Interviewer: What stands out at this site on the Kurthia acyl-CoA thioester hydrolase?

Designer: An arginine on a target loop, between a strand and a nearby helix. Its long side chain offers both a positive charge and a surface to pack against.

Interviewer: The target sequence is: MLPAYIEDVQTWLADFYYFEDIKVRFCETDLFGHMNNTVPFIYFEQVRTAYMENSGLMAQELEPGVFGVPVMANLHCDYVQQAYYNDVLKVGVKIARIGRSSIDMHYVALKGQEIIFTGTSTVVQMNKNTGKSIAFNNEQLESLTGTVK

Our starting minibinder is: DTEWQSPEPIDDPDDAEILAVVDRHDDDDDDDDYYVYLVRYRGNYYLVKWRDGSDDYDEARNVNGRSEAEIRRLAQ

A model of the two together, with the target as the first chain:
């Protein structure tokens, strides 16, 4: 059964172009050798951060004195199959939706051709002083739209 | 062809999905820079003009049913 954010798996997968290979470590598994259910969120964070750095997205928000900061509004995982110690997963991320002050990102973890888990997150650009969202500027939007295929 | 109009049809701009940059007006020597975006809002497609620092779109133009080439022409 597909999550609501995946209408057609082949089309949804075709847009992913950024992946990292992540090997499941022993400390990430339980007594039965299954990946702990919180581990995908660590993989999502790793691939998201690398993707944003390599794409130049949100780089200005890291400088001192910049008011806009990225805030995670939500993070979600759907578990499709078990993953085990020493599995090598291709973990991908893409931008699925660009809003005025937020982006929705989708994630996939593949073992070979098989989906092991999928996920979503929403990042909101926030003014760290006021706590209110800040619209992306034109340079940010141009970068964000240039990464969507 | 539709004309540039009030952005009023997009009454909740935070819910609009930004699909692409289709034109840039950044002639540099004035502070009147804006970009033109293709957005989707409540099942409709619009071109919108946006200036840095604005809370709202300046203008919008419905482009439902238009081809990519027509959309780029209308964005100018």
């Amino acid at each position: 059964m597909l999550p609501a954010y995946i209408e057609d798996v082949q089309t949804w997968l075709a847009d992913f172009y950024y992946f990292e290979d992540i090997k499941v470590r022993f400390c990430e598994t339980d007594l039965f050798g299954h990946m702990n259910n919180t581990v995908p969120f660590i993989y999502f964070e790793q691939v998201r951060t690398a993707y944003m750095e390599n794409s130049g997205l949100m780089a200005q928000e890291l400088e001192p004195g910049v008011f806009g900061v990225p805030v995670m509004a939500n993070l979600h995982c759907d578990y499709v199959q078990q993953a085990y110690y020493n599995d090598v997963l291709k973990v991908g991320v893409k931008i699925a939706r660009i809003g005025r002050s937020s982006i929705d990102m989708h994630y996939v973890a593949l073992k070979g051709q098989e989906i092991i888990f999928t996920g979503t997150s929403t990042v909101v650009q926030m003014n760290k002083n006021t706590g209110k969202s800040i619209a992306f500027n034109n340079e940010q939007l141009e970068s964000l739209t240039g990464t969507v295929k | 062809d539709t004309e540039w109009q009030s952005p009023e049809p997009i009454d909740d701009p935070d819910d609009a999905e930004i699909l692409a940059v289709v034109d840039r007006h950044d002639d540099d020597d004035d502070d009147d820079d804006y970009y033109v975006y293709l957005v989707r809002y409540r099942g409709n497609y619009y071109l919108v003009k946006w200036r840095d620092g604005s809370d709202d779109y300046d203008e919008a133009r419905n482009v439902n049913g238009r081809s990519e080439a027509e959309i780029r022409r209308l964005a100018q």

How should we read the results?

Designer: The structures and the shifts in binding all come from computation, with no measurement to confirm them. Residues numbered above 76, including that arginine, Arg100, are the target's; the rest are the binder's.

Interviewer: What does I18V+R51Y+S54V do? Ile18 pairs its backbone with Ile98 and packs against Ile98 and Leu141. Arg51 grazes Asn138, and Ser54 has no stable contact.

Designer: Predicted affinity falls, and no reliable binding pose emerges. Valine may be too short for that hydrophobic patch, though the other mutations could contribute.

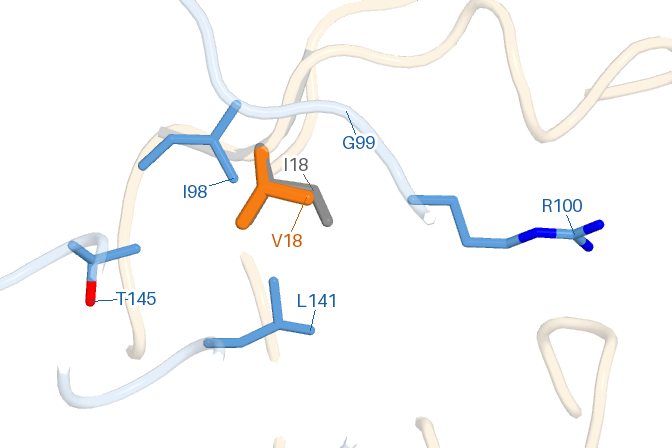
I18V near Ile98 and Leu141, with the old side chain gray, the new one orange and target residues blue. Throughout, dashed lines are the polar contacts of just the one model drawn; a bond that most other predictions lack is treated as absent in the text.

Interviewer: And D14E+A16G+E17L? Asp14 forms a salt bridge with Arg100, Ala16 brushes the stretch from Arg97 to Arg100, and Glu17 rests against Arg97.

Designer: Computed binding goes down sharply, with no dependable pose. Glycine might loosen the binder's loop, and leucine removes a negative charge beside Arg97.

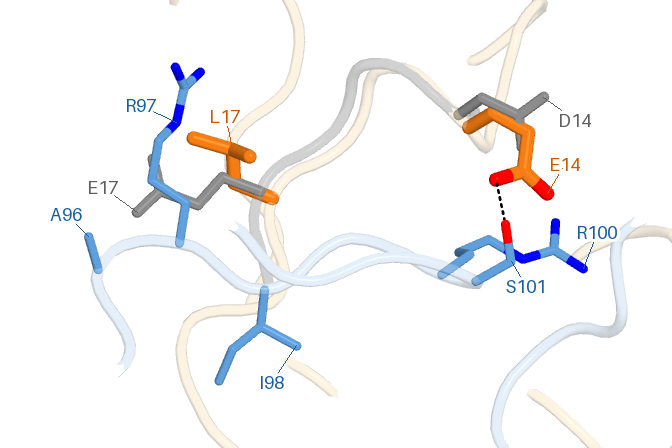
D14E and E17L near Arg97 and Arg100.

Interviewer: D14T+E17W+Y35S changes two of those again, plus Tyr35, which packs against Asn138 and Glu142 and hydrogen-bonds to the latter.

Designer: It is predicted to diminish binding. Trp17 still lies on Arg97, Thr14 makes a backbone hydrogen bond there, and Ser35 bonds to Asn138. Losing the Asp14 salt bridge and the tyrosine's packing may outweigh that.

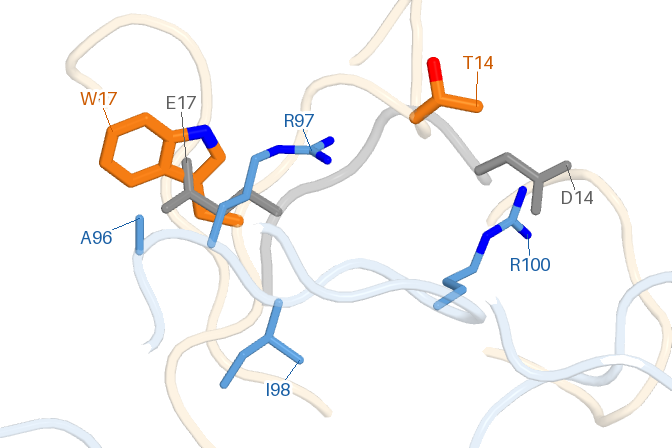
E17W and D14T near Arg97 and Arg100.

Interviewer: How about V21L+R24K+W50Q? Val21 and Arg24 touch Glu142, the arginine through a salt bridge, while Trp50 lies against Arg100 and Ala135.

Designer: Predicted affinity rises, making this the parent sequence. Leu21 and Lys24 preserve the Glu142 contacts, and Gln50 hydrogen-bonds to Asn138 and the backbone of Phe136. Asp56 replaces Asp14 in bridging to Arg100. An amide, able to donate and accept hydrogen bonds, plausibly suits this polar loop, but its effect isn't isolated.

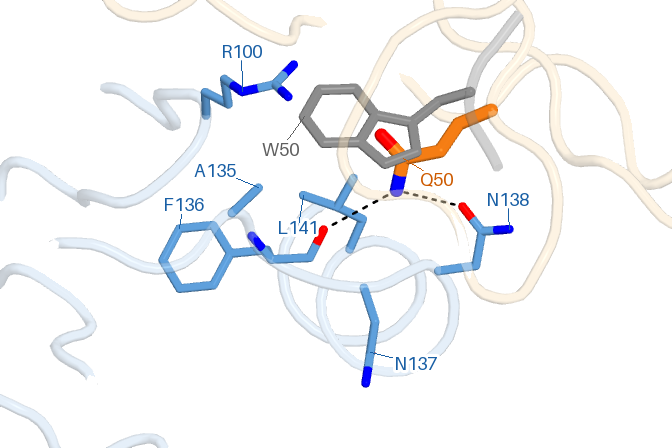
W50Q near Arg100, Phe136 and Asn138.

Interviewer: In Y57W+N62L, Tyr57 only skims Arg100, and Asn62 has no lasting target contact. What happens?

Designer: Computed binding goes up, and both mutations join the parent sequence. Trp57 packs against Arg100, perhaps because a broader ring reaches the arginine more easily. Leu62 stays off the target.

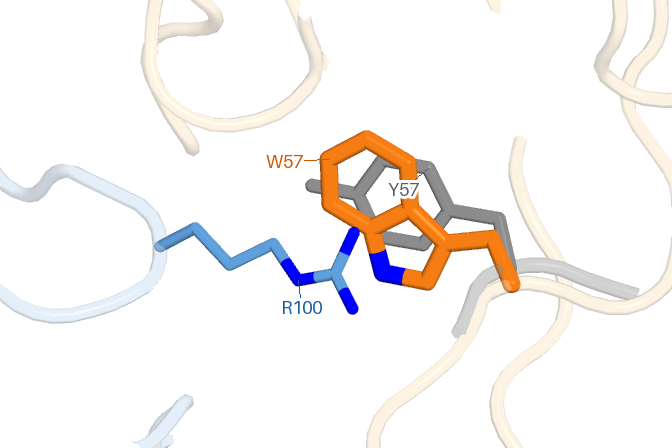
Y57W beside Arg100.

Interviewer: Consider D14E+I18M+Y37R. Asp14 now just brushes Arg100 and Ser101, Ile18 sits on Ile98 and Leu141, and Tyr37 hydrogen-bonds to Asn138 while packing on Leu141.

Designer: Predicted affinity falls steeply. Yet Glu14 bonds to Ser101, Met18 extends its packing, and Arg37 keeps the tyrosine's partners. Gln50 does lose its bond to Phe136, so the flexible replacements may unsettle their neighbours, but the contacts explain little.

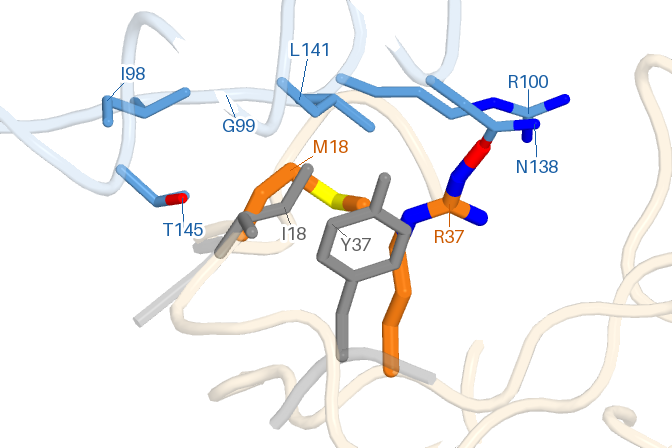
I18M and Y37R near Ile98, Asn138 and Leu141.

Interviewer: What of D15W+Y37L+D56S? Asp15 has a backbone hydrogen bond with Arg97, Tyr37 meets Asn138 and Leu141, and Asp56 bridges to Arg100.

Designer: This variant is predicted to diminish binding greatly. Trp15 retains the backbone bond and Leu37 still touches Leu141, but leucine cannot hydrogen-bond to Asn138 through its side chain. Ser56 hardly reaches Arg100, although Asp14 resumes its bridge. The polar losses probably matter.

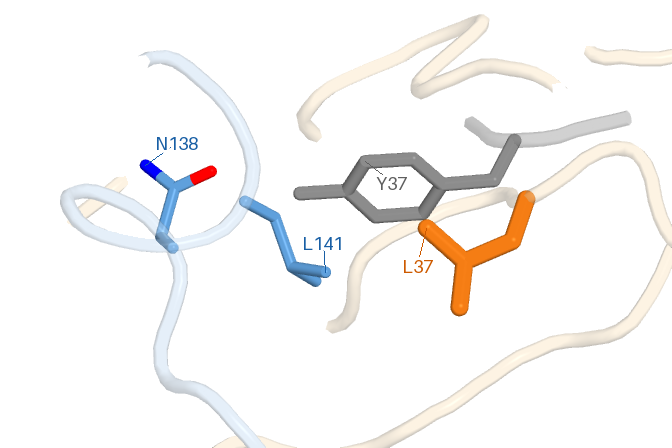
Y37L near Asn138 and Leu141.

Interviewer: And E17Q+A20Q+Y37V? Glu17 leans on Arg97, Ala20 grazes Thr145, and Tyr37 spans Asn138 and Leu141.

Designer: Computed binding goes far down. Gln17 stays on Arg97, Gln20 finds no steady partner, and Val37 scarcely reaches Leu141. Gln50 also lets go of Asn138, suggesting that the tyrosine helps organize this region.

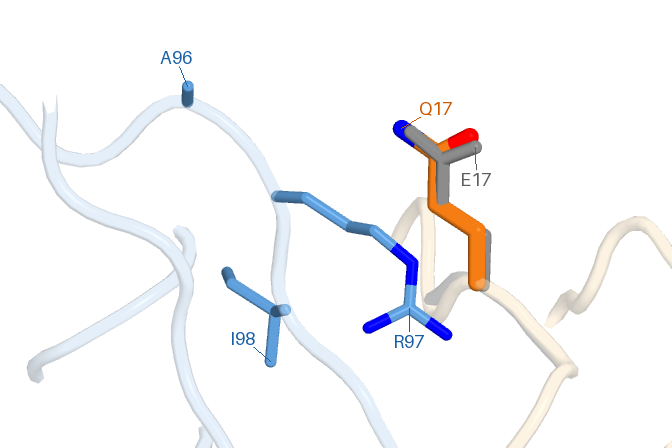
E17Q near Ala96, Arg97 and Ile98.

Interviewer: E17Y+Q50F+D56L replaces Glu17 on Arg97, Gln50 on Phe136 and Asn138, and Asp56 on Arg100. How does it fare?

Designer: Predicted affinity falls. Tyr17 keeps the packing, and Phe50 settles against Asn137 and Leu141, retaining only the backbone bond to Asn138. Leu56 forfeits the salt bridge. The added hydrophobic contact apparently doesn't repay the lost polar ones.

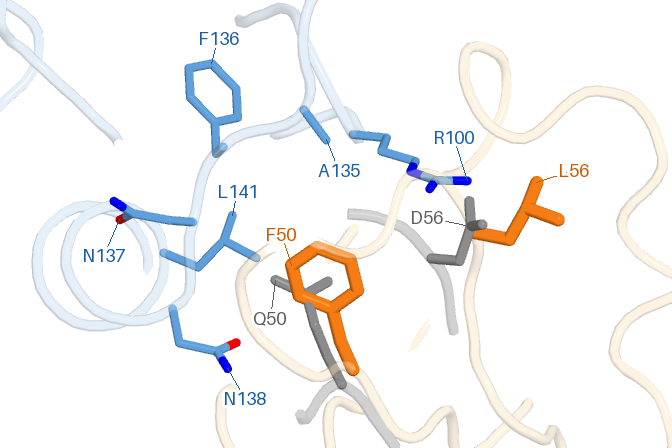
Q50F and D56L near Arg100, Asn137, Asn138 and Leu141.

Interviewer: What about A20K+K24R+Y37K? Ala20 lightly touches Thr145, Lys24 pairs with Glu142, and Tyr37 contacts Asn138 and Leu141.

Designer: Computed binding goes down a long way, leaving no trustworthy pose. Arginine at 24 already bridges to Glu142 in the starting design, so I suspect the new lysines, especially the one replacing the ring.

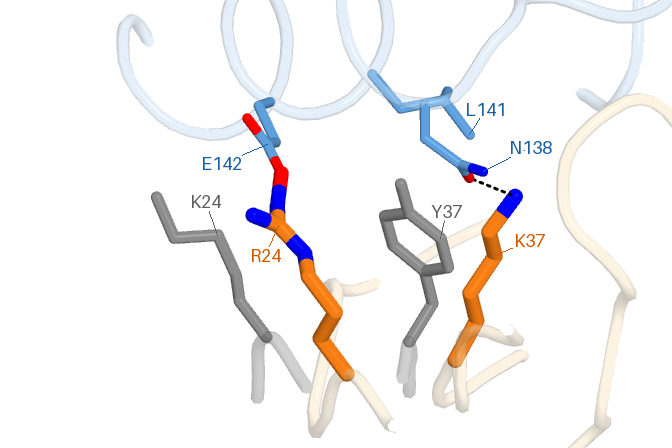
Y37K and K24R near Asn138, Leu141 and Glu142.

Interviewer: In P13W+Q50E, Pro13 packs against Arg100, and Gln50 bonds to Phe136 and Asn138. The result?

Designer: The pair is predicted to diminish binding severely. Trp13 remains on Arg100, and Glu50 forms a salt bridge with it, while Asp56 loses its own. The glutamine's hydrogen bonds disappear, possibly because glutamate's side chain cannot donate to a backbone carbonyl.

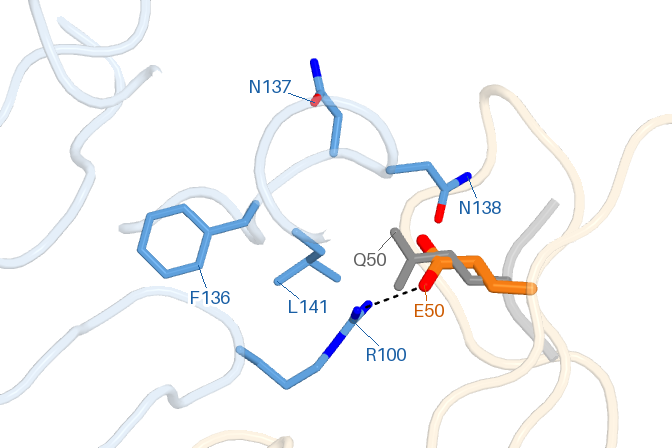
Q50E near Arg100, Phe136 and Asn138.

Interviewer: And Y37A+Q50E, where both original residues hydrogen-bond to Asn138?

Designer: Predicted affinity falls heavily. Neither replacement holds a steady contact, and Asp52 loses its bond to Asn138 too. That asparagine's network seems to unravel.

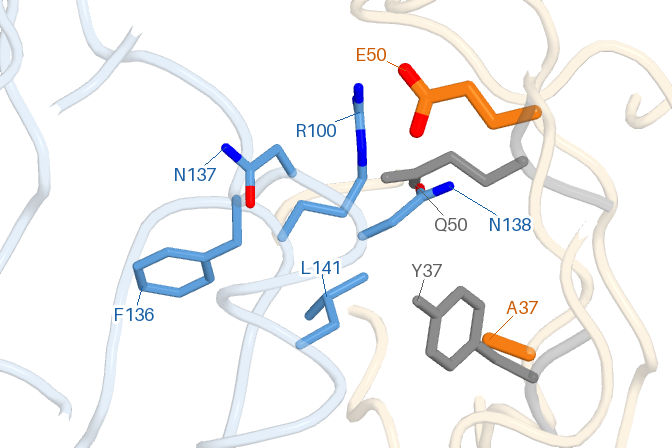
Q50E and Y37A near Phe136, Asn138 and Leu141.

Interviewer: Take D14I+E17I+I18V. Asp14 skims Arg100 and Ser101, Glu17 touches Arg97, and Ile18 pairs with Ile98.

Designer: Computed binding goes down markedly, and the pose is uncertain. Both variants with Val18 lack a reliable pose, which hints that isoleucine's extra carbon matters, although this one also removes acids near the target's arginines.

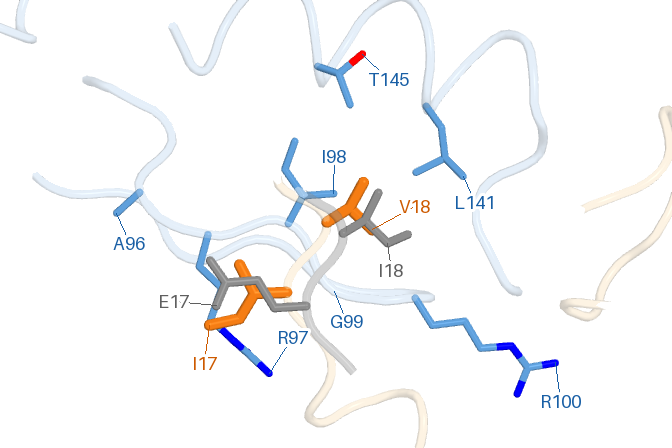
I18V and E17I near Arg97, Ile98 and Leu141.

Interviewer: What does P13W+A16I+E17D do? Pro13 rests on Arg100, Ala16 lightly contacts Arg97 through Arg100, and Glu17 lies against Arg97.

Designer: Predicted affinity falls a great deal. Trp13 keeps its packing, Asp17 gains a salt bridge with Arg97, and Ile16 takes over Asp15's backbone bond. Gln50 loses Phe136 and Tyr35 loses Glu142, so the binder may shift, but the contacts don't account for so large a drop.

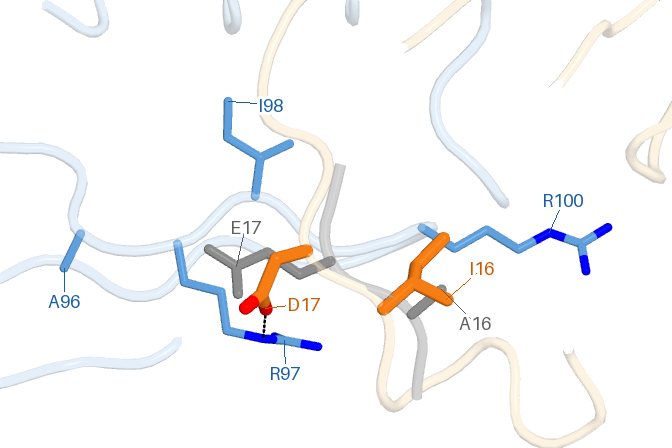
A16I and E17D near Arg97 and Arg100.

Interviewer: How about Y35H+A60V+A69E? Tyr35 packs against Asn138 and Glu142, while neither alanine has a stable target contact.

Designer: It is predicted to boost binding and becomes the parent sequence. His35 packs only on Asn138, and Val60 and Glu69 remain off the interface. No added contact explains the gain; the smaller ring may fit better, or the other mutations may steady the fold.

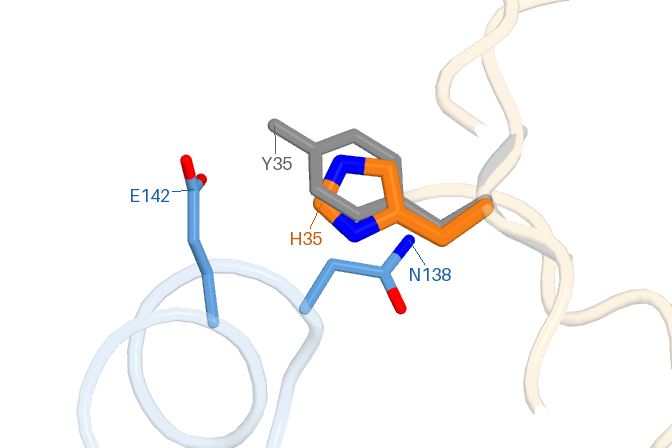
Y35H near Asn138 and Glu142.

Interviewer: And P7A+Y45K, where neither Pro7 nor Tyr45 steadily touches the target?

Designer: Predicted affinity is essentially unchanged, so the parent sequence stays. The replacements make no steady contact either, which probably explains it.

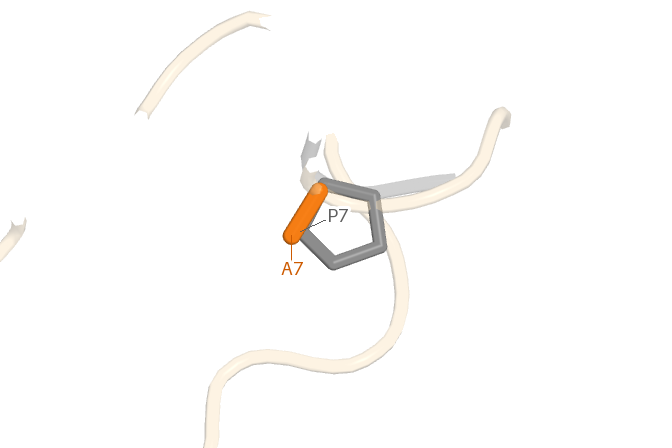
P7A, with no target residue close enough to draw.

Interviewer: Which design is best overall?

Designer: The one carrying V21L+R24K+W50Q, Y57W+N62L and Y35H+A60V+A69E. Its predicted affinity is far above the start's, and its modelled interface is confident, though Asp56 and Trp57 no longer show steady contacts with Arg100.

Its sequence is: DTEWQSPEPIDDPDDAEILALVDKHDDDDDDDDYHVYLVRYRGNYYLVKQRDGSDDWDEVRLVNGRSEEEIRRLAQ

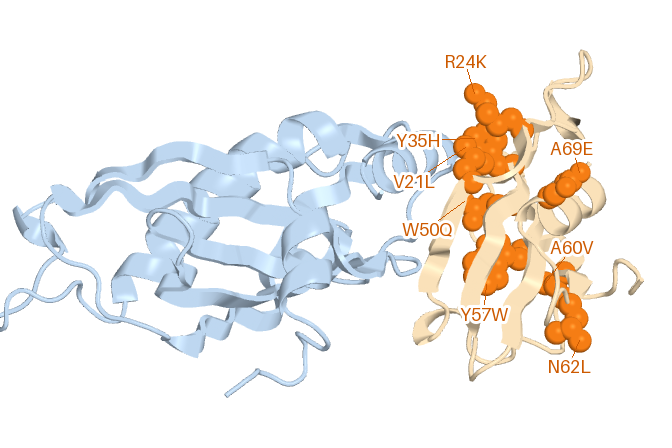
The final complex, with the target pale blue, the binder pale orange and side chains that differ from the start as orange spheres.

Interviewer: So what does this target want?

Designer: The predictions favor Ile18 pairing with the target strand at Ile98 and packing on Leu141. Around Asn138, they favor Tyr37's ring and hydroxyl, a neutral amide at 50, Asp52 as a hydrogen-bond partner and a ring such as histidine at 35. Glu142 suits leucine packing from 21 and a positive charge at 24. Pro13 and the backbone of Asp55 meet Arg100, while Glu17 and the backbone at 15 and 16 hold Arg97.

They disfavor replacing Tyr37, Ile18 or Glu17, and putting glutamate at 50, although every such mutation comes with others. Above all, they argue against gaining a salt bridge to an arginine at the expense of the hydrogen bonds around Phe136 and Asn138.